The target was a mitochondrial-like pyrroline-5-carboxylate reductase 1 from Clupeocephala, possibly a single domain of it: MSVGFIGAGQLTHALVKGFSAAGVIATQRITASSPDTDLPTVSGLRKMGVNLTTSNKEVVNKSDVLFLAVKPHIIPFVLDEIGPDIEDRHLIVSCAAGVTISSIEKVSLESSESRL

The starting binder was a nanobody: QVQLVESGGRLVQTGGSLRLSCAASGDTLSDYSVGWFRQAPGKEREFVAAIDFEDGSTYYADSVAGRFTISRDNAKNTVALQMNSLKPEDTAIYYCAALVQVSPGRYIRYWGQGTQVTVSS

Backbone model:
Amino acid sequence: MSVGFIGAGQLTHALVKGFSAAGVIATQRITASSPDTDLPTVSGLRKMGVNLTTSNKEVVNKSDVLFLAVKPHIIPFVLDEIGPDIEDRHLIVSCAAGVTISSIEKVSLESSESRL
Amino acid sequence: QVQLVESGGRLVQTGGSLRLSCAASGDTLSDYSVGWFRQAPGKEREFVAAIDFEDGSTYYADSVAGRFTISRDNAKNTVALQMNSLKPEDTAIYYCAALVQVSPGRYIRYWGQGTQVTVSS
Repeated sequence: MSVGFIGAGQLTHALVKGFSAAGVIATQRITASSPDTDLPTVSGLRKMGVNLTTSNKEVVNKSDVLFLAVKPHIIPFVLDEIGPDIEDRHLIVSCAAGVTISSIEKVSLESSESRL
Repeated sequence: QVQLVESGGRLVQTGGSLRLSCAASGDTLSDYSVGWFRQAPGKEREFVAAIDFEDGSTYYADSVAGRFTISRDNAKNTVALQMNSLKPEDTAIYYCAALVQVSPGRYIRYWGQGTQVTVSS
């Protein structure tokens, strides 16, 4: 079982620290993404043994369980990006509520003069 | 109901910079998370960047991370996309979208008409 995090901020740190302390998963089996892997908060994850990448899609491809460590209202945008890479094996977890997200509700488009 | 109008798209050379703006009317953006998307000719629309309404947290697609910065100006009711180190691959029509949650797990998304960005070699 491989675990991935979209986002490498304080929430990811807290969850990885908890998983490691509980012995749930080895940190070498965890991958996390950040737009800048040299940030101090991100380097702390590296010191814990987490694999870091700048690629969100790499996290998806390497993981069986995927944590969306972003604000809840950003989640639809995250799924717009990585949705095509999600496969039946993936278990997706929203960190805002700590629950599994099974499918995204359809969003209606409104525009008075939009052609596309 | 919110209406969105993008502006600032134009022709720029490779390595250049450009700032797009998404102006809202009919409602304030203060309760909306806003994203930018782009669509190149013959390709599917792809996500670019988003900014959360609560604390301004941002999220970026792999292709633009480190080069683009999304920001919000609530006083002007606008969201901007600062695009640096532009490449020919960034050529596309850029759309902004505003997202509001209307019930748990249910969202409405409003789209602008788009603004053309062309990056020459």

The site centred on the target's helical stretch from P72 to E81, with K71 just before it and N56 nearby. The nanobody met it with both CDR and framework residues, numbered here sequentially along the chain. Every structure and binding effect that follows was computed, and none was measured.

## Trial 1: G35S

The swap G35S, in CDR1, was expected to hurt binding severely. The binder's glycine had only grazed the target's F77, and with serine the complex could not be modelled reliably. Glycine has no side chain, so its value may have been the room it left for that ring.

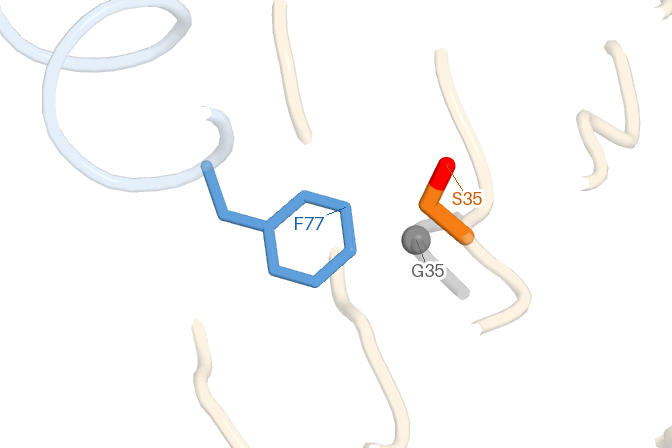
G35S beside the target's F77, with the old side chain in gray, the new one in orange and target residues in blue. Each close-up shows one of several predicted models, with close polar atoms joined by dashes; the text goes by what most predictions agree on, which may be fewer bonds.

## Trial 2: G35Q/Y110W

Pairing G35Q with Y110W in CDR3 was also expected to hurt badly. No dependable binding arrangement emerged. The binder's Y110 had no consistent target contact, whereas glutamine added bulk beside the target's F77. Crowding there would fit the serine result, although this pair could not isolate it.

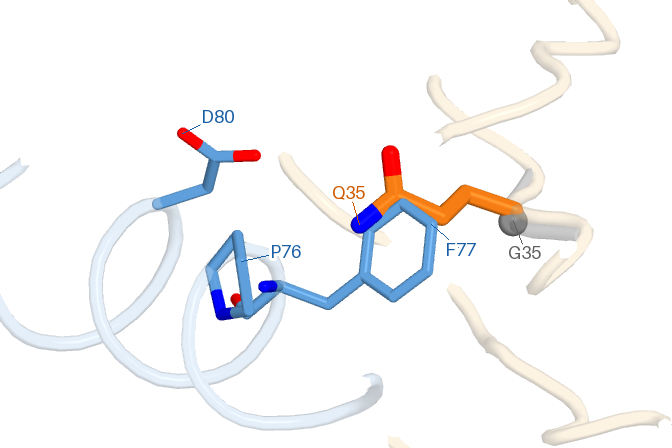
G35Q laid onto the earlier design's pose, with the target's P76, F77 and D80.

## Trial 3: Y59N

For Y59N, in CDR2, the prediction was a large loss. The tyrosine had lain against the target's I6, N56, I74, V78 and E81, hydrogen bonding to N56 and E81. With asparagine, the binder's placement became uncertain. A short amide can form hydrogen bonds, but probably could not replace the ring's broad nonpolar surface.

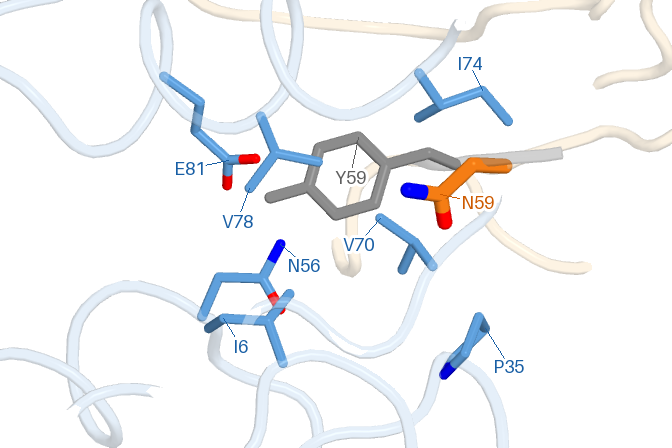
Y59N with the target's I6, N56, I74, V78 and E81.

## Trial 4: A50Y/S57K

Two CDR2 swaps, A50Y/S57K, were expected to hurt greatly. The binder's A50 had rested on the target's F77, while S57 had brushed K71 and I74. The variant gave no trustworthy complex. Tyrosine may have crowded F77, or the new lysine may have repelled K71.

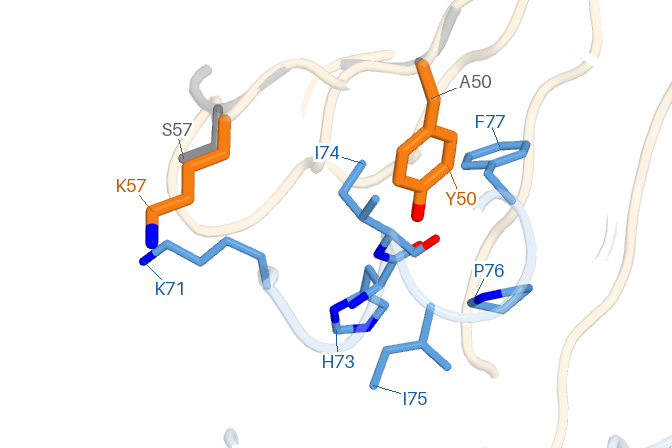
A50Y/S57K laid onto the earlier design's pose, near the target's K71, I74 and F77.

## Trial 5: Y59F

Y59F was expected to help, and it became the best design so far. Removing the hydroxyl cost the hydrogen bonds to the target's N56 and E81, but the ring kept all its neighbours and also reached F77. This largely nonpolar patch apparently valued the ring more than its polar tip.

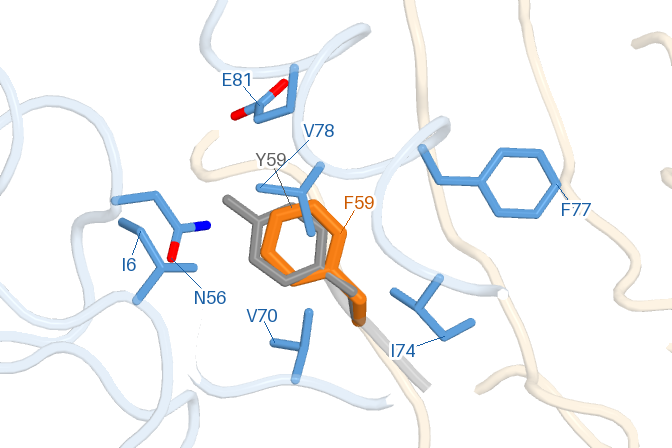
Y59F among the target's I6, N56, I74, F77, V78 and E81.

## Trial 6: L99R

With Y59F carried forward, L99R in CDR3 was expected to hurt sharply. Leucine had covered the target's P76 and F77, and the arginine variant could not be placed with confidence. A long, charged side chain was probably hard to accommodate against those two nonpolar rings.

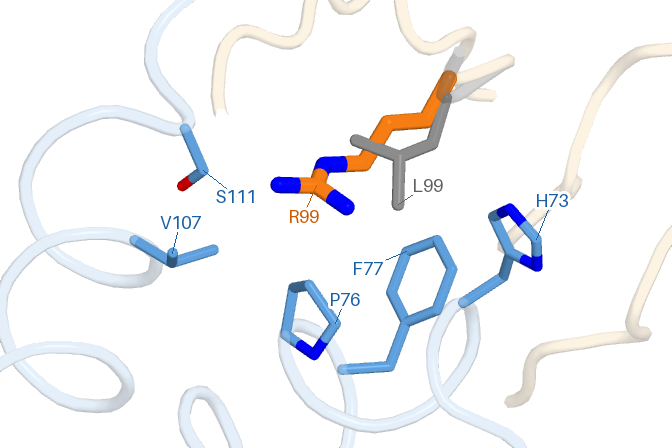
L99R near the target's H73, P76 and F77.

## Trial 7: S57I

Predicted binding fell with S57I. Isoleucine pressed against the target's K71, which serine had only skimmed. Elsewhere the binder's S33, D55 and Y107 gained contacts, while D52 lost its hold on K71 and F53 left H73. These mixed changes did not clearly explain the setback.

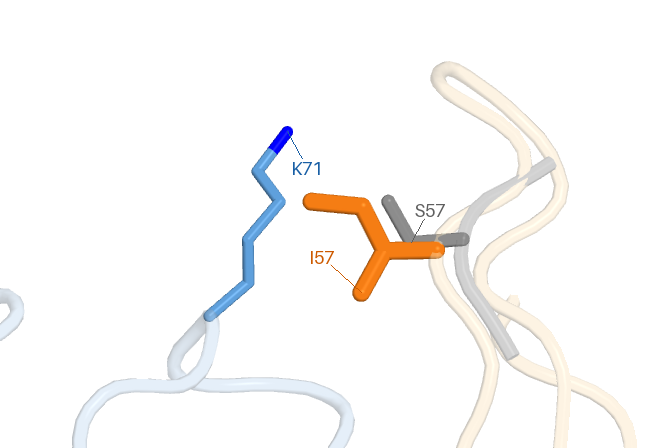
S57I beside the target's K71.

## Trial 8: S57M/L99V

S57M/L99V was expected to make no real difference, and it was not kept. Methionine reached the target's V70 and K71, while the shorter valine stayed on F77 but lost P76. Each swap may have been harmless, or their effects may have cancelled.

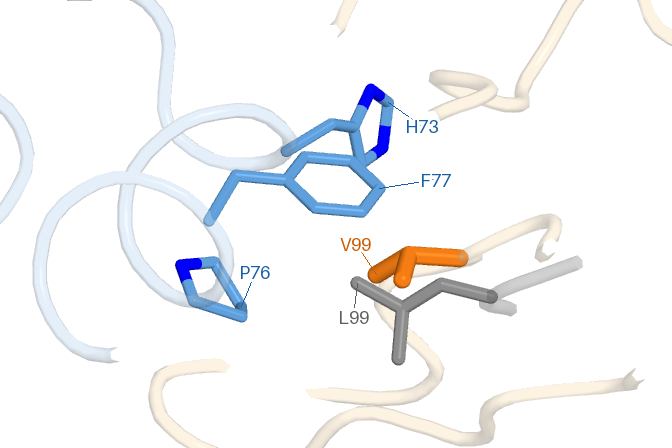
L99V with the target's H73, P76 and F77.

## Trial 9: E54G/R109Y

E54G in CDR2 together with R109Y in CDR3 was expected to hurt. The binder's E54 had by then only a glancing contact with the target's K71 and H73, and glycine had no steady one. Tyrosine touched the target's L109 but gave up arginine's salt bridge to D80. That lost charge pair was a plausible cause, though not an isolated one.

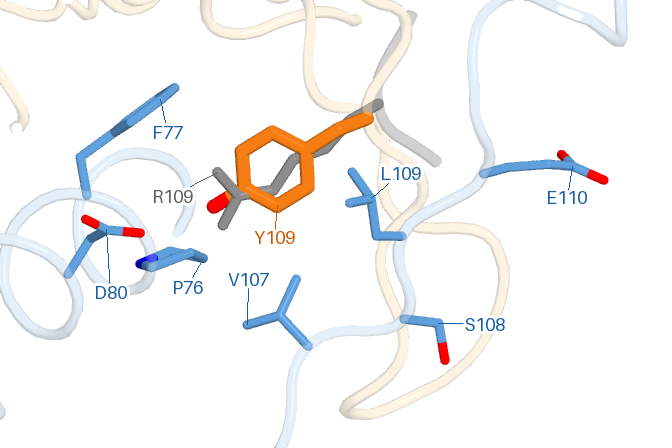
R109Y near the target's F77, D80 and L109.

## Trial 10: S33Q/F53Y

A steep drop was predicted for S33Q/F53Y, in CDR1 and CDR2. Both original residues had touched the target's H73. Both replacements kept that contact and added hydrogen bonds to it, and the glutamine also reached F77. The contacts did not account for the drop, a reminder that extra hydrogen bonds need not improve a design.

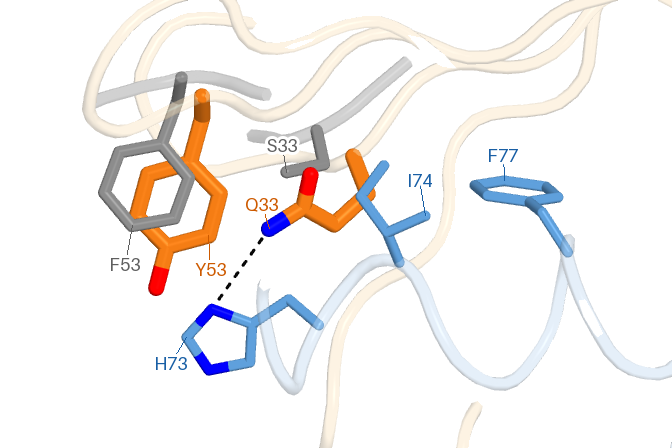
S33Q/F53Y with the target's H73, I74 and F77.

## Trial 11: Y107L/Y110G

In CDR3, Y107L/Y110G was expected to hurt considerably. The binder's Y107 had leaned on the target's P76, while Y110 made no lasting contact. Without the two rings, no convincing complex formed in the model. Leucine may have fitted the proline less well, or glycine may have loosened the loop.

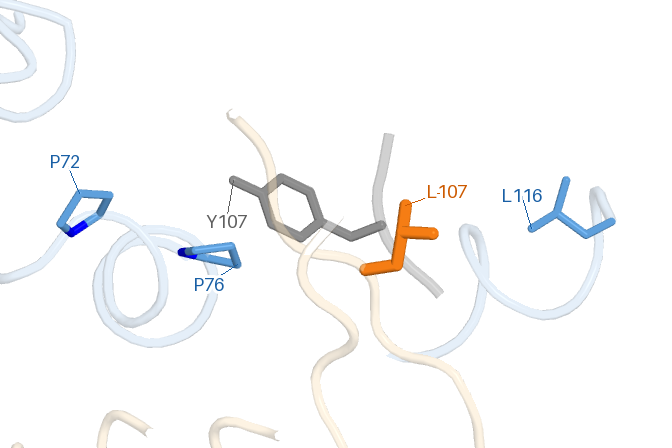
Y107L laid onto the earlier design's pose, near the target's P72 and P76.

## Trial 12: A50Q/Y110R

The combination A50Q/Y110R was expected to do major harm. It left the binding geometry unresolved. Glutamine put a longer, polar group where alanine had met the target's F77, again suggesting limited space. However, every swap of the binder's Y110 had accompanied a large loss too, so an indirect role for that tyrosine remained possible.

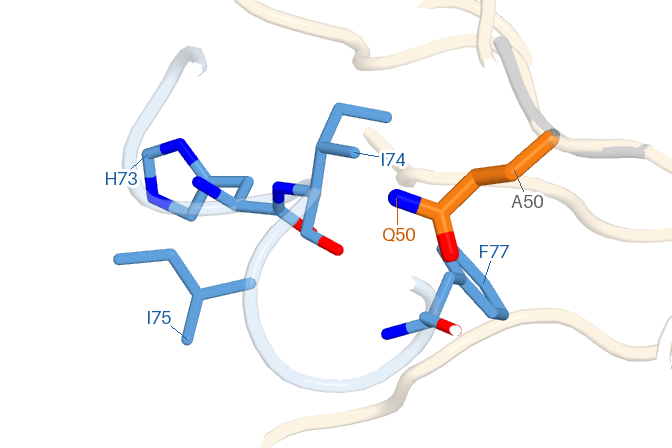
A50Q laid onto the earlier design's pose, beside the target's I74 and F77.

## Trial 13: L99N/I108R

L99N/I108R, both in CDR3, was expected to help and joined Y59F in the best design so far. Asparagine kept the contact with the target's F77 but lost P76, and neither residue at binder position 108 touched the target consistently. Elsewhere, the binder's S33 gained F77 and a hydrogen bond to the H73 backbone.

Similar shifts had appeared in trial 9, so they did not explain the gain, and neither swap could claim it alone. Position 99 evidently tolerated a compact polar residue.

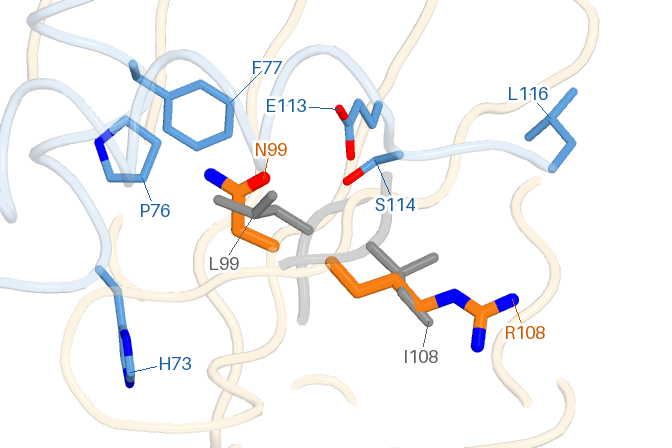
L99N/I108R with the target's H73, P76, F77 and S114.

## Trial 14: D55L/R109E

D55L/R109E was expected to hurt heavily. The binder's D55, in CDR2, had formed a salt bridge with the target's K71, and R109 had formed one with D80 while touching F77 and S114. The variant found no reliable fit. It removed both charge pairs and set an acid near D80, so poor charge matching was the likely reason.

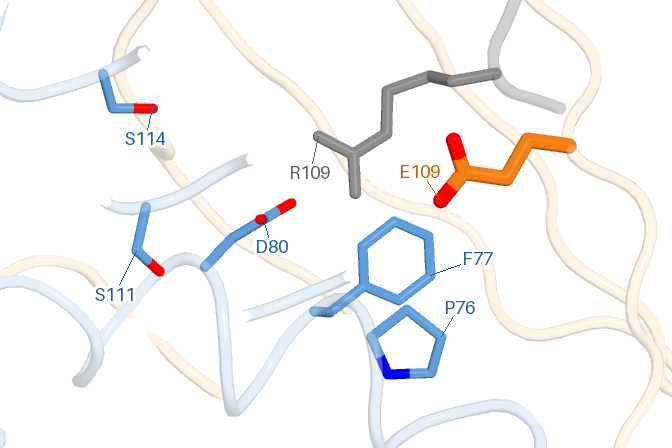
R109E near the target's F77, D80 and S114.

## Trial 15: S33A/Y107F

The prediction improved with S33A/Y107F, which became the best design so far. Each swap removed a hydroxyl, and each position lost a hydrogen bond to the target's backbone, at H73 and P72 respectively. Alanine added the target's I74 to its contacts with H73 and F77. Phenylalanine kept H73 and P76 and spread onto the target's P72, V99 and V107.

The binder's E54 also formed a salt bridge with K71, and its N99 met P76 and hydrogen bonded to the H73 backbone. Better nonpolar contact plausibly contributed, but the credit belonged to the pair.

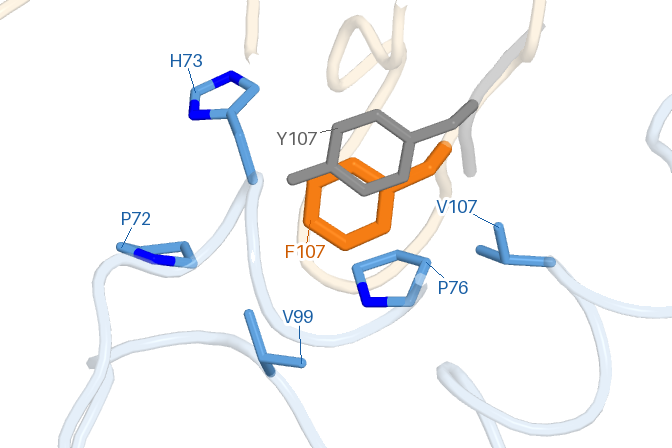
Y107F among the target's P72, H73, P76, V99 and V107.

## Trial 16: F59Y/F107Y

Restoring two tyrosines with F59Y/F107Y was expected to hurt. The binder's Y59 regained hydrogen bonds to the target's N56 and E81 but lost F77. Its Y107 bonded to the backbone of P72 and S108 but lost the target's V99. Trading nonpolar contact for hydrogen bonds again looked unfavourable, though only position 59 had been tested alone.

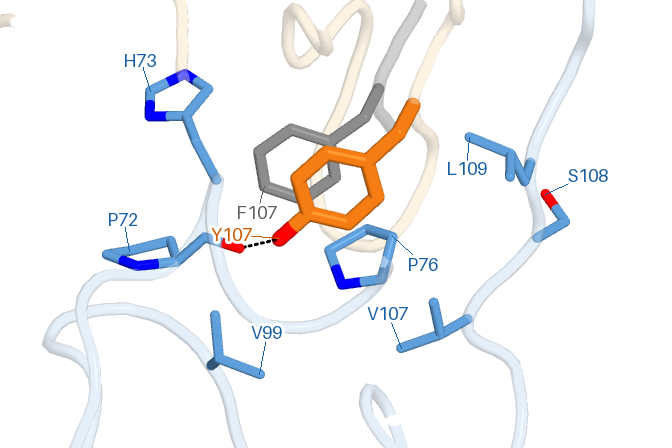
F107Y with the target's P72, H73, P76, V99, V107 and S108.

## Trial 17: F59L/G105M

F59L, with G105M in CDR3, was expected to hurt markedly. Leucine kept the target's F77 and V78 but lost I6, N56, I74 and E81, and the binder's Y60 and D62 lost hydrogen bonds to N56. Methionine reached the target's V99, I101 and V107, while its backbone bond shifted from G98 to S108. The missing ring fitted the earlier results at 59, but methionine may have shared the blame.

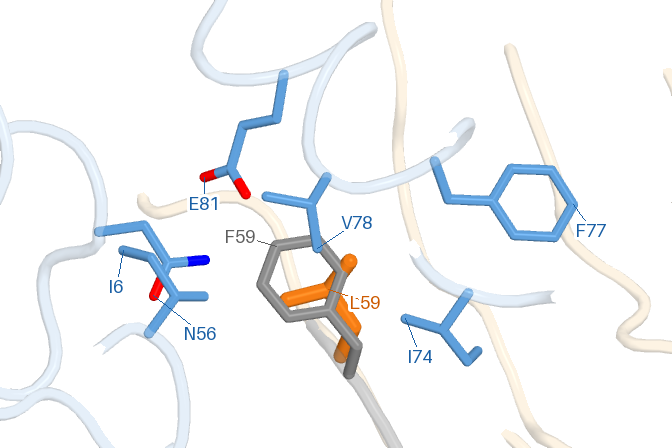
F59L with the target's I6, N56, I74, F77, V78 and E81.

## Trial 18: A50V/A97W

For A50V with A97W in CDR3, the expected harm was large. The binder's A50 had sat against the target's F77, and A97 had just reached it. With both enlarged, the model offered no credible placement. Crowding around F77 was a reasonable inference, though either swap could have caused it.

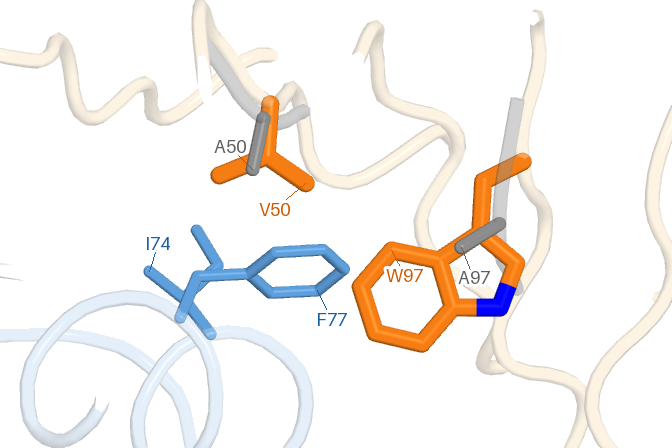
A50V/A97W beside the target's I74 and F77.

## What the predictions favoured

The best design overall came from trial 15 and carried S33A/Y59F/L99N/Y107F/I108R. It had a confidently modelled interface and was expected to bind far better than the start.

Its sequence was: QVQLVESGGRLVQTGGSLRLSCAASGDTLSDYAVGWFRQAPGKEREFVAAIDFEDGSTFYADSVAGRFTISRDNAKNTVALQMNSLKPEDTAIYYCAANVQVSPGRFRRYWGQGTQVTVSS

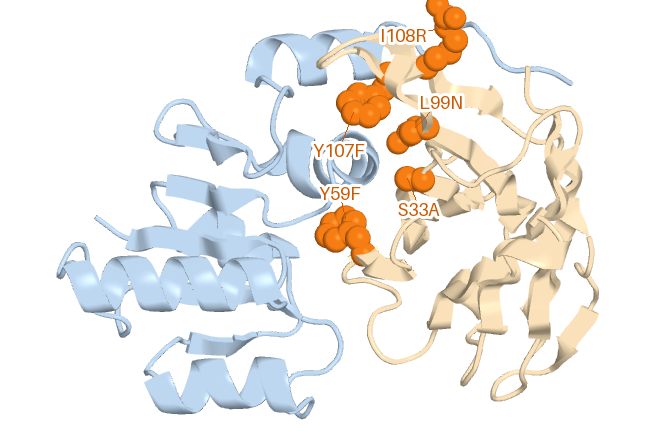
The final complex, with the target in pale blue, the binder in pale orange and side chains that differ from the start as orange spheres.

The predictions favoured a binder that left room for the target's F77. Small residues at binder positions 33, 35, 50 and 97 surrounded it, alongside the framework rings F37 and F47. Every variant enlarging one of those small residues fared far worse, although only G35S was tested alone. At 99, compact side chains were accommodated and arginine was not.

Two aromatic rings carried much of the remaining interface. Phenylalanine at binder position 59 covered the target's I6, I74, F77 and V78, and was preferred to tyrosine. Phenylalanine at 107, supported only by paired swaps, covered the patch around the target's P72 and P76.

Around these, the favoured design matched charges, with the binder's E54 and D55 facing the target's K71 and its R109 facing D80, while its Y60 and D62 hydrogen bonded to N56. The predictions argued against crowding F77, replacing either ring with a smaller side chain, breaking those salt bridges, or giving up nonpolar contact merely to add a hydrogen bond.